# Substitutions in a nanobody against a DnaB-like helicase N-terminal domain

A loop tyrosine stands out on the target, the DnaB-like helicase N-terminal domain protein of Orientia tsutsugamushi, offering a binder a ring to pack against and polar groups for hydrogen bonding. The surrounding helices mix hydrophobic and polar side chains.

Target sequence: MEKDLAKIAPNNIQAEQMILRAILINNRALYNINEFLLPEHFYEPLHGKIYKSINLIISKGISATVISLKNMLGNELVFEEIGGVDYLAKLTTLALS

Starting nanobody (VHH) sequence: QVQLVESGGGMVQPGGSLRLSCAASGFTDIITYFSWVRRAPGKGPEWVSDIGAGFRRTYYADSVKGRFTISRDNAKNTLYLQMNSLKPEDTALYYCVKTIFDVFSNIVSWGQGTQVTVSS

Co-folded model of the target and the binder:
């Protein structure tokens, strides 16, 4: 049970959350990540969609924020079903908050 | 609260097939994965396969690729593991596991398991 917990639960999910958080807190983090990470590399497809949207927003010279992502993703049915704006806001919240 | 009930285990000869089922409830969570995990006699748990609740992306351990297929029937709230070309080393107690991801946290729920025995 306790052995190899990373293989029992999809551990990629939390790492993906940390990546998305880092970019949303400081968009310059994308420059280091963008060379090697594609939307299809995400274990969770929703995280891939968020990442793709971040890249598109930044490519247009706009800051990727909870607000700009909401504006881009707000009509996506899957995004709304999971409480998407609340999810994005939680990603940017500091652990102590 | 999630309840997971596995069934479909039994004894089978090498090369045979079995289909495991997992009745699941409580599907209201943001990012959810269903897994099959097995525990062979005298060994720790071994991850077998994952499927996402929202998307149909599947993952398999190398030891079962090509022989096992994970699937689900959303109308019946049932997870399946089709096991073909069974080998003695597949003998184990097979668990259905649900992992619910919130932001930077998760909840893992285990079923009680169903026994699969592969012997000549």
């Amino acid at each position: 049970m306790e052995k190899d917990l990373a293989k029992i639960a999809p551990n990629n999910i939390q790492a993906e959350q940390m990546i998305l958080r880092a970019i949303l807190i400081n968009n310059r983090a994308l420059y280091n990540i963008n060379e090697f990470l594609l939307p299809e590399h995400f274990y969770e497809p929703l995280h891939g969609k968020i990442y793709k949207s971040i890249n598109l927003i930044i490519s247009k010279g706009i800051s990727a924020t909870v607000i700009s992502l909401k504006n881009m993703l707000g009509n996506e049915l899957v995004f709304e079903e999971i409480g998407g704006v609340d999810y994005l806001a939680k990603l940017t919240t500091l652990a102590l908050s | 609260q999630v309840q997971l009930v596995e069934s479909g285990g039994g004894m089978v000869q090498p090369g045979g097939s079995l289909r495991l089922s997992c009745a699941a409830s409580g599907f209201t969570d943001i990012i959810t994965y269903f897994s099959w995990v097995r525990r062979a006699p005298g060994k720790g748990p071994e991850w077998v396969s994952d499927i996402g609740a929202g998307f149909r992306r599947t993952y398999y351990a190398d030891s079962v690729k090509g022989r096992f297929t994970i699937s689900r029937d959303n109308a019946k709230n049932t997870l399946y593991l089709q096991m073909n070309s069974l080998k003695p080393e597949d003998t184990a107690l097979y668990y259905c596991v649900k992992t619910i991801f919130d932001v930077f946290s998760n909840i893992v729920s285990w079923g009680q398991g169903t026994q699969v025995t592969v012997s000549s």

Residues are numbered sequentially along each chain, without an antibody scheme, which makes that tyrosine Tyr43. All structures and effects on binding described here come from computation rather than experiment. Each mutant is built on and compared with the baseline, the best design up to that point.

## p.Asn106Leu

In CDR3, p.Asn106Leu is predicted to weaken binding. The asparagine only grazes target Gln14, whereas leucine packs against it. Closer contact brings no benefit, possibly because a glutamine amide is better matched by a polar neighbour than by a hydrocarbon. The starting design remains the baseline.

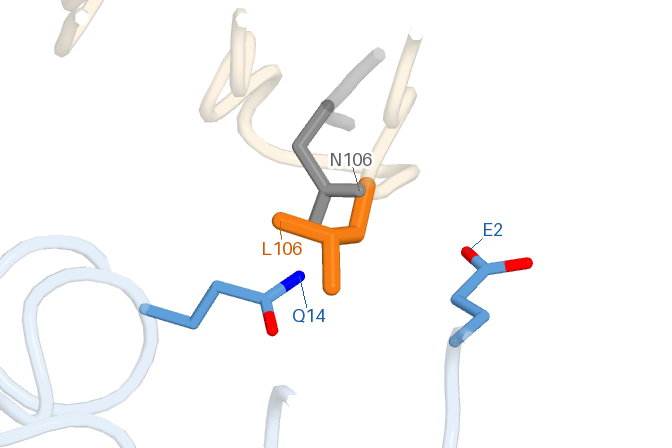
Binder p.Asn106Leu beside target Glu2 and Gln14, with the old side chain in gray, the new one in orange and target residues in blue. These views use one predicted model apiece and draw its polar contacts as dashes; the text goes by what most predictions agree on, which may be fewer bonds.

## p.Asp102Phe

Predicted binding is greatly reduced by p.Asp102Phe. This CDR3 aspartate forms a salt bridge with target Lys90, and its backbone hydrogen-bonds to target Gln17. The mutant cannot be placed reliably on the target, so its contacts are unknown. Losing the charge pair and having to fit a bulky ring are both plausible causes.

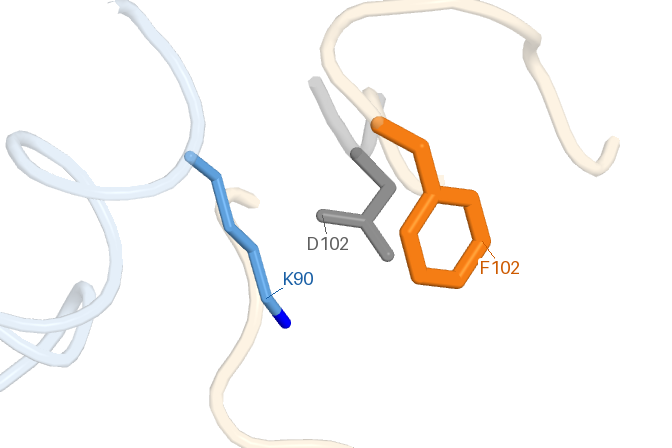
Binder p.Asp102Phe with target Lys90.

## p.Val103Gln/p.Asn106Leu

The CDR3 pair p.Val103Gln/p.Asn106Leu is predicted to weaken binding sharply. In the baseline, Val103 rests against target Tyr87, Lys90 and Leu91, while Asn106 skims target Gln14. No dependable binding mode emerges for the mutant. The penalty exceeds that of p.Asn106Leu alone, suggesting that a polar glutamine fits the valine's largely hydrophobic surroundings poorly, although it is not tested separately.

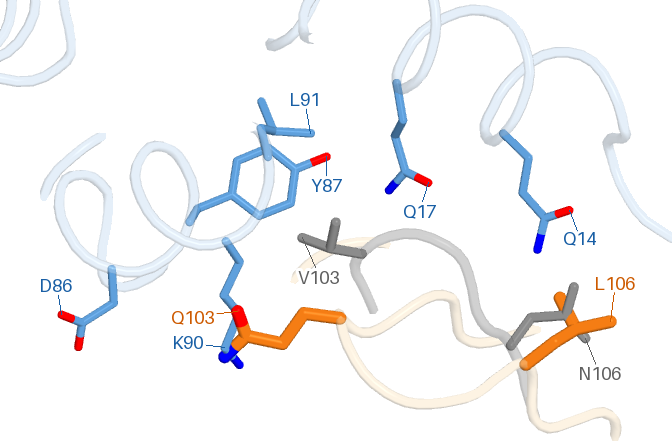
Binder p.Val103Gln/p.Asn106Leu laid onto the baseline pose, with target Gln14, Tyr87, Lys90 and Leu91.

## p.Phe101Met/p.Asn106Tyr

With p.Phe101Met/p.Asn106Tyr, also in CDR3, predicted binding is much reduced. Binder Phe101 lies against target Pro10 and Ile13, and Asn106 has only marginal contact with target Gln14. The mutant removes a ring from the first site and adds one at the second, leaving its position on the target uncertain. Either change could be responsible.

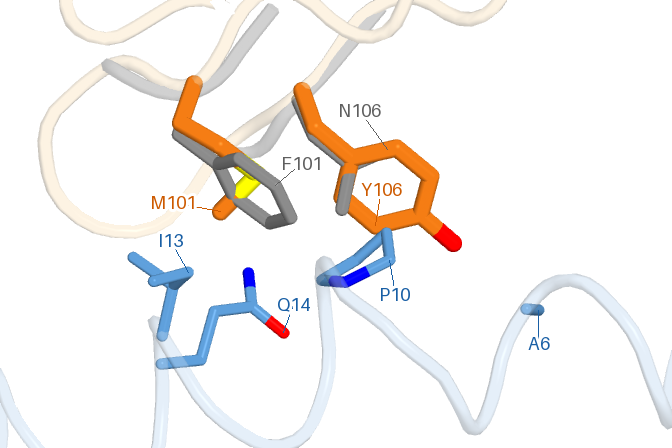
Binder p.Phe101Met/p.Asn106Tyr near target Ala6, Pro10, Ile13 and Gln14.

## p.Gly54Val

The CDR2 substitution p.Gly54Val is predicted to strengthen binding. Glycine makes no lasting contact here, but valine reaches Ile82 on a target helix. In CDR1, binder Ile30 and Ile31 also gain packing against target Leu46. A small branched side chain probably extends the hydrophobic interface and helps the neighbouring loop settle. This mutant becomes the baseline.

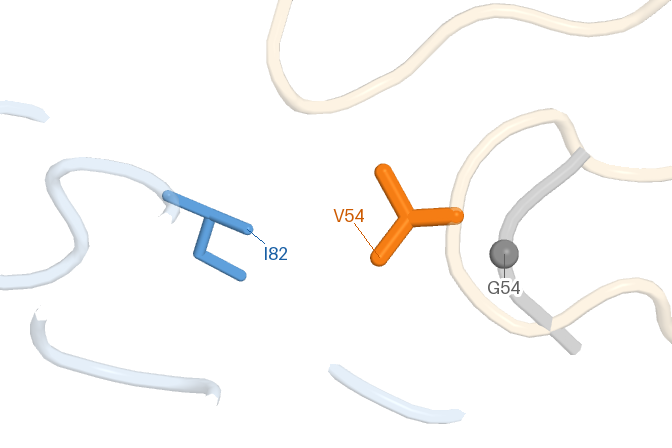
Binder p.Gly54Val with target Ile82.

## p.Arg57Trp

Predicted binding is reduced by p.Arg57Trp in CDR2. Arginine packs against target Pro45 and hydrogen-bonds to the backbone of target Phe42, and tryptophan keeps only the proline contact. Binder Ile31 also loses target Leu46, and binder Phe55 loses target Pro45. A flexible side chain with a charged tip may suit this target loop better than a rigid ring, and Arg57 stays.

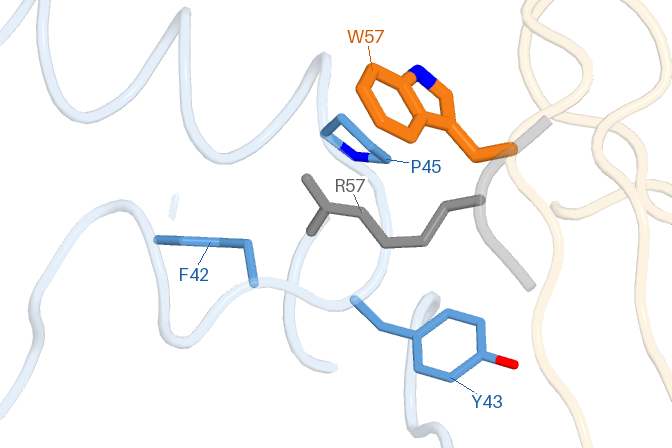
Binder p.Arg57Trp beside target Phe42, Tyr43 and Pro45.

## p.Ile31Trp/p.Val103Trp

Together, p.Ile31Trp/p.Val103Trp are predicted to weaken binding severely. Ile31 in CDR1 sits among target Glu44, Leu46 and Tyr87, and Val103 in CDR3 meets target Lys90 and Leu91. The mutant has no well-defined placement. Tryptophan may be too large for one or both sites, but the two effects cannot be separated.

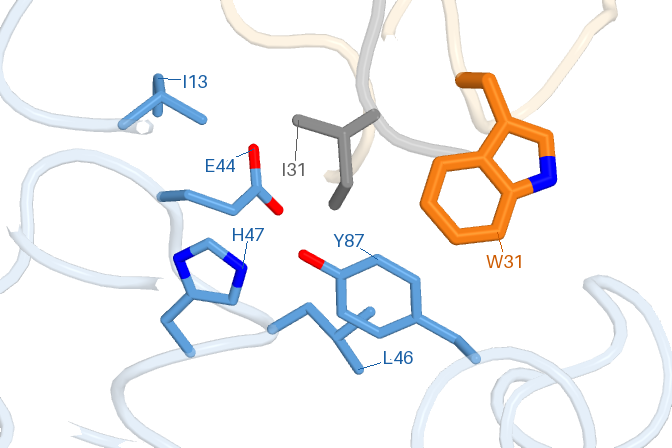
Binder p.Ile31Trp laid onto the baseline pose, with target Glu44, Leu46, His47 and Tyr87.

## p.Phe101Glu

The single substitution p.Phe101Glu leaves predicted binding greatly reduced. The baseline's phenyl ring covers target Pro10 and Ile13, and with glutamate in its place the complex is no longer modelled with confidence. These nonpolar partners offer nothing to offset the cost of stripping water from a carboxylate, which likely explains the loss.

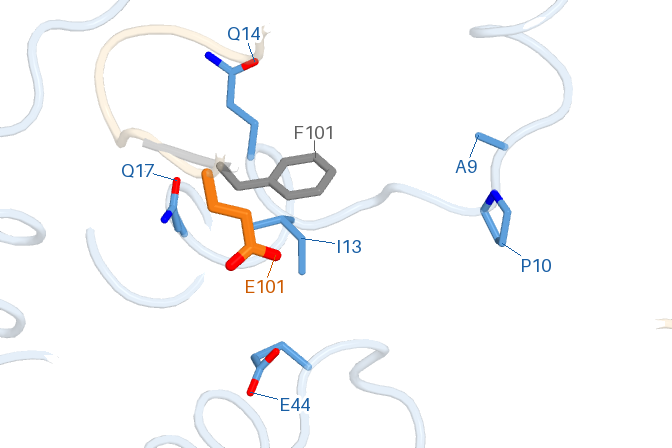
Binder p.Phe101Glu among target Pro10, Ile13, Gln17 and Glu44.

## p.Ile31Leu/p.Phe101Ser

For p.Ile31Leu/p.Phe101Ser, predicted binding is strongly reduced. Leucine alters the branching of the CDR1 residue that contacts target Glu44, Leu46 and Tyr87, while serine removes the ring over target Pro10 and Ile13. The resulting complex is too uncertain to assign new contacts. Ring loss would fit the earlier mutants at binder position 101, but leucine may contribute too.

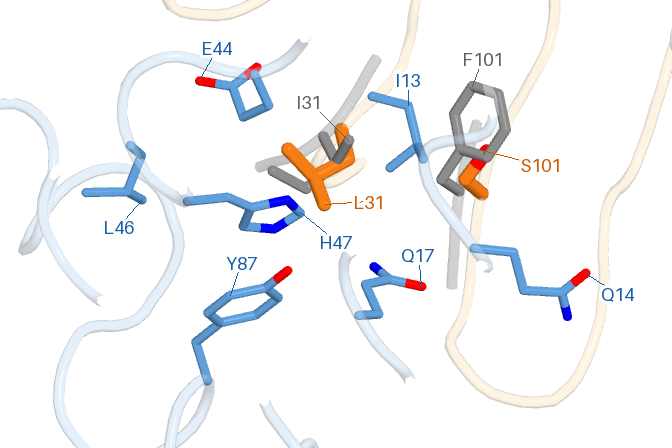
Binder p.Ile31Leu/p.Phe101Ser with target Ile13, Gln17, Glu44, Leu46 and Tyr87.

## p.Arg57Leu

In CDR2, p.Arg57Leu is predicted to weaken binding. Leucine preserves the packing against target Pro45 but cannot supply arginine's hydrogen bond to the target Phe42 backbone. Elsewhere, binder Ile31 loses target Leu46, while the backbone of binder Phe104 gains a hydrogen bond to target Gln14. As with tryptophan, hydrophobic contact alone seems an incomplete replacement for arginine.

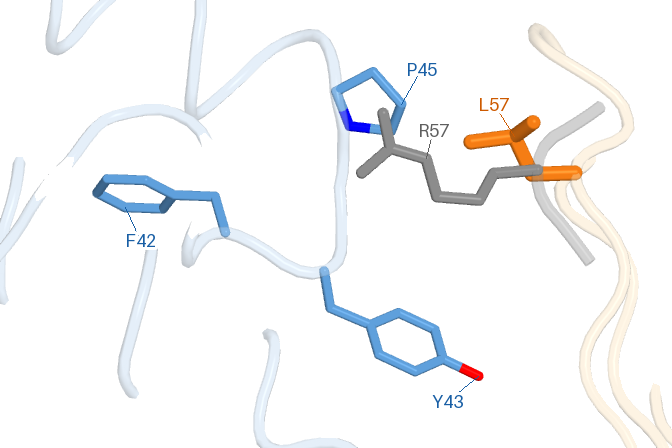
Binder p.Arg57Leu beside target Phe42, Tyr43 and Pro45.

## p.Asp50Ile

Predicted binding is sharply reduced with p.Asp50Ile. This CDR2 aspartate hydrogen-bonds to target Tyr43 and touches target Pro10. The isoleucine side chain cannot accept a hydrogen bond, and the mutant finds no reliable orientation. The polar link to the tyrosine may therefore anchor the interface, though isoleucine's branched shape could also interfere.

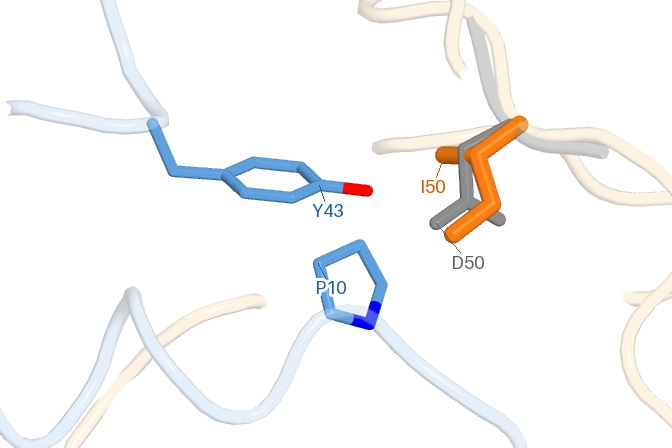
Binder p.Asp50Ile laid onto the baseline pose, with target Pro10 and Tyr43.

## p.Phe101Tyr

With p.Phe101Tyr, predicted binding is improved. Phenylalanine contacts target Pro10 and Ile13, whereas tyrosine keeps Ile13, gives up Pro10 and hydrogen-bonds through its backbone to target Gln17. Because that bond does not use the new hydroxyl, the benefit may come from a shift in how CDR3 sits while the aromatic packing is retained. Tyr101 joins Val54 in the baseline.

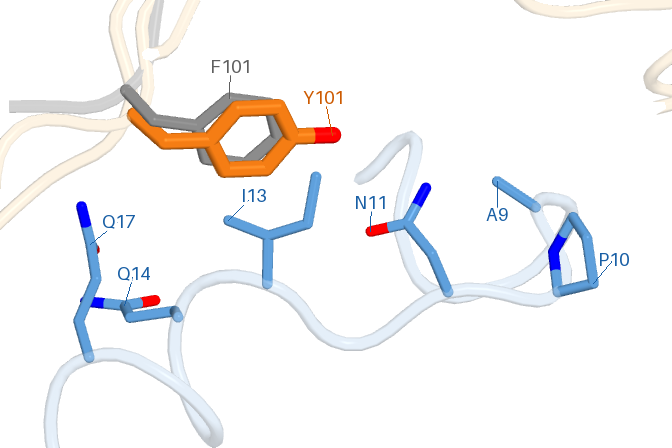
Binder p.Phe101Tyr among target Pro10, Ile13, Gln14 and Gln17.

## p.Ile31Ser/p.Thr99Trp

The combination p.Ile31Ser/p.Thr99Trp is predicted to weaken binding greatly. In the current baseline, Ile31 contacts target Glu44, His47 and Tyr87, while Thr99 in CDR3 only brushes target Leu5. The mutant's arrangement on the target is unresolved. Serine may leave a gap in the CDR1 packing, tryptophan may crowd the base of CDR3, or both may happen.

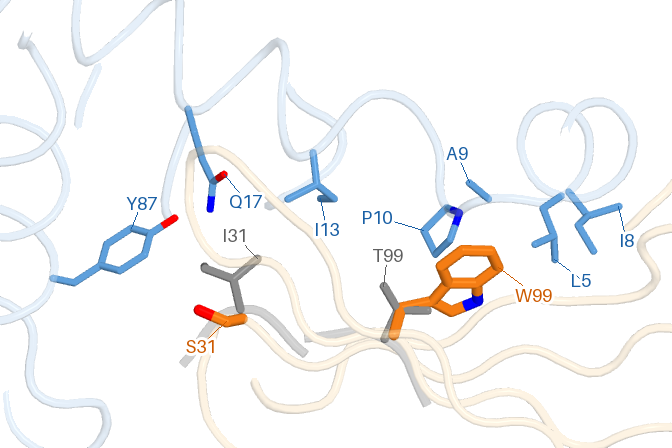
Binder p.Ile31Ser/p.Thr99Trp with target Leu5, Ile8, Pro10, Ile13 and Tyr87.

## p.Phe55Met/p.Phe104His

The combination p.Phe55Met/p.Phe104His is predicted to strengthen binding. In CDR2, methionine keeps phenylalanine's contacts with target Pro45 and Leu46 and exchanges target Val78 for Glu44. In CDR3, Phe104 lies against target Arg21, Thr93 and Ala95. Histidine leaves Arg21, stays against Ala95 and hydrogen-bonds to the Thr93 backbone.

A flexible methionine may follow the target surface more closely, and a polar ring can engage loop backbone in a way that phenylalanine cannot. Neither substitution is tested alone, so the gain belongs to the pair, and both enter the baseline.

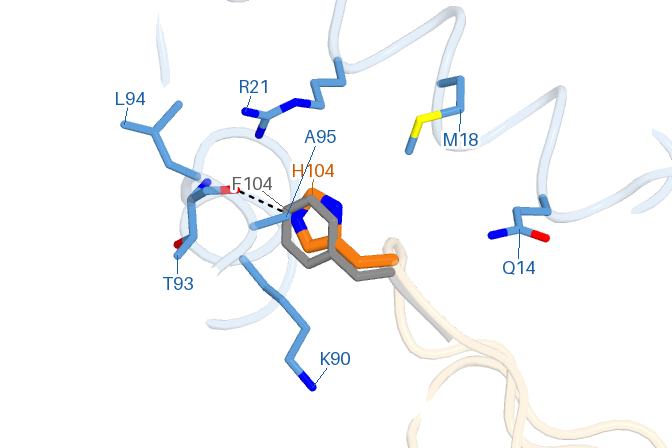
Binder p.Phe104His near target Arg21, Thr93, Leu94 and Ala95.

## p.Arg57Tyr

Predicted binding is reduced by p.Arg57Tyr. Both side chains pack against target Pro45, and in this baseline arginine no longer shows its hydrogen bond to target Phe42, so the contacts do not explain the difference. The preference for arginine may reflect its charge or flexibility more than any single bond.

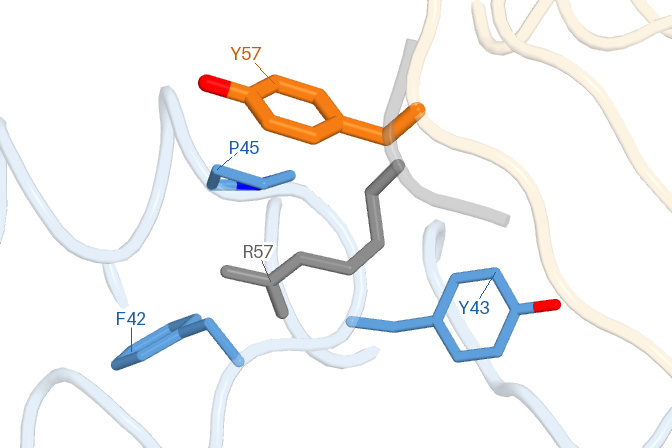
Binder p.Arg57Tyr beside target Phe42, Tyr43 and Pro45.

## p.Val103Lys

In CDR3, p.Val103Lys is predicted to weaken binding. Valine packs against target Lys90 and Leu91 and makes a backbone hydrogen bond to target Gln17, while lysine has only glancing contact with target Gln14 and Leu94. The salt bridge from binder Asp102 to target Lys90 disappears, as does the hydrogen bond from binder His104 to target Thr93. A long, positive side chain near the target lysine probably unseats this stretch of the loop. Val103 is retained.

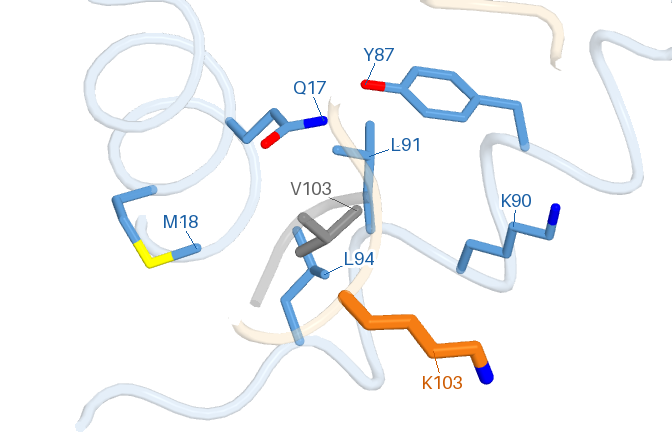
Binder p.Val103Lys among target Gln17, Lys90, Leu91 and Leu94.

## The combined design: p.Gly54Val/p.Phe55Met/p.Phe101Tyr/p.Phe104His

The best design of the series carries these four substitutions, and its predicted binding is greatly improved over that of the starting nanobody.

Final sequence: QVQLVESGGGMVQPGGSLRLSCAASGFTDIITYFSWVRRAPGKGPEWVSDIGAVMRRTYYADSVKGRFTISRDNAKNTLYLQMNSLKPEDTALYYCVKTIYDVHSNIVSWGQGTQVTVSS

Its interface is modelled with confidence and involves all three CDRs. Binder Asp29 and Asp102 both pair with target Lys90, and binder Asn106 hydrogen-bonds to target Gln14. The nanobody framework also takes part, with Trp47 lying across target Ile8, Ala9 and Pro10, and Arg39 forming a salt bridge with target Glu2.

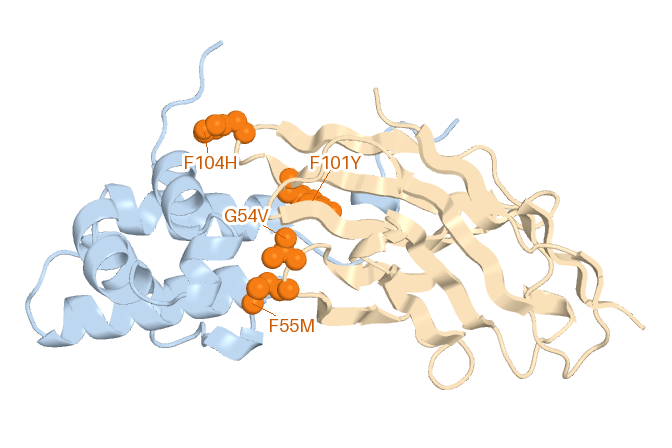
The whole final complex, with the target in pale blue, the binder in pale orange and the side chains that differ from the start as orange spheres.

## What this target wants from a binder

Around the target's Tyr43 loop, the predictions favor polar partners: a hydrogen-bonding aspartate at binder position 50, and arginine over tryptophan, leucine or tyrosine at 57. Binder Tyr33 and Tyr59 also hydrogen-bond to this loop, though neither is varied. Against target Leu46, Ile82 and Tyr87, aliphatic side chains are favored, with valine at binder position 54 and isoleucine at 31, the latter supported only by double mutants.

In CDR3, the predictions favor an aromatic ring at 101, preferably tyrosine, over target Ile13, an aspartate at 102 facing target Lys90, and a compact hydrophobic residue at 103 beside target Leu91. Asparagine is preferred to leucine at 106, and histidine at 104 is favored in combination with methionine at 55 in CDR2.

The changes to avoid, by these predictions, are hydrophobic replacements for binder Asp50 or Asp102, a negative charge at 101 and a positive charge at 103. The double mutants also caution against removing the ring at 101 or introducing tryptophan at 31, 99 or 103.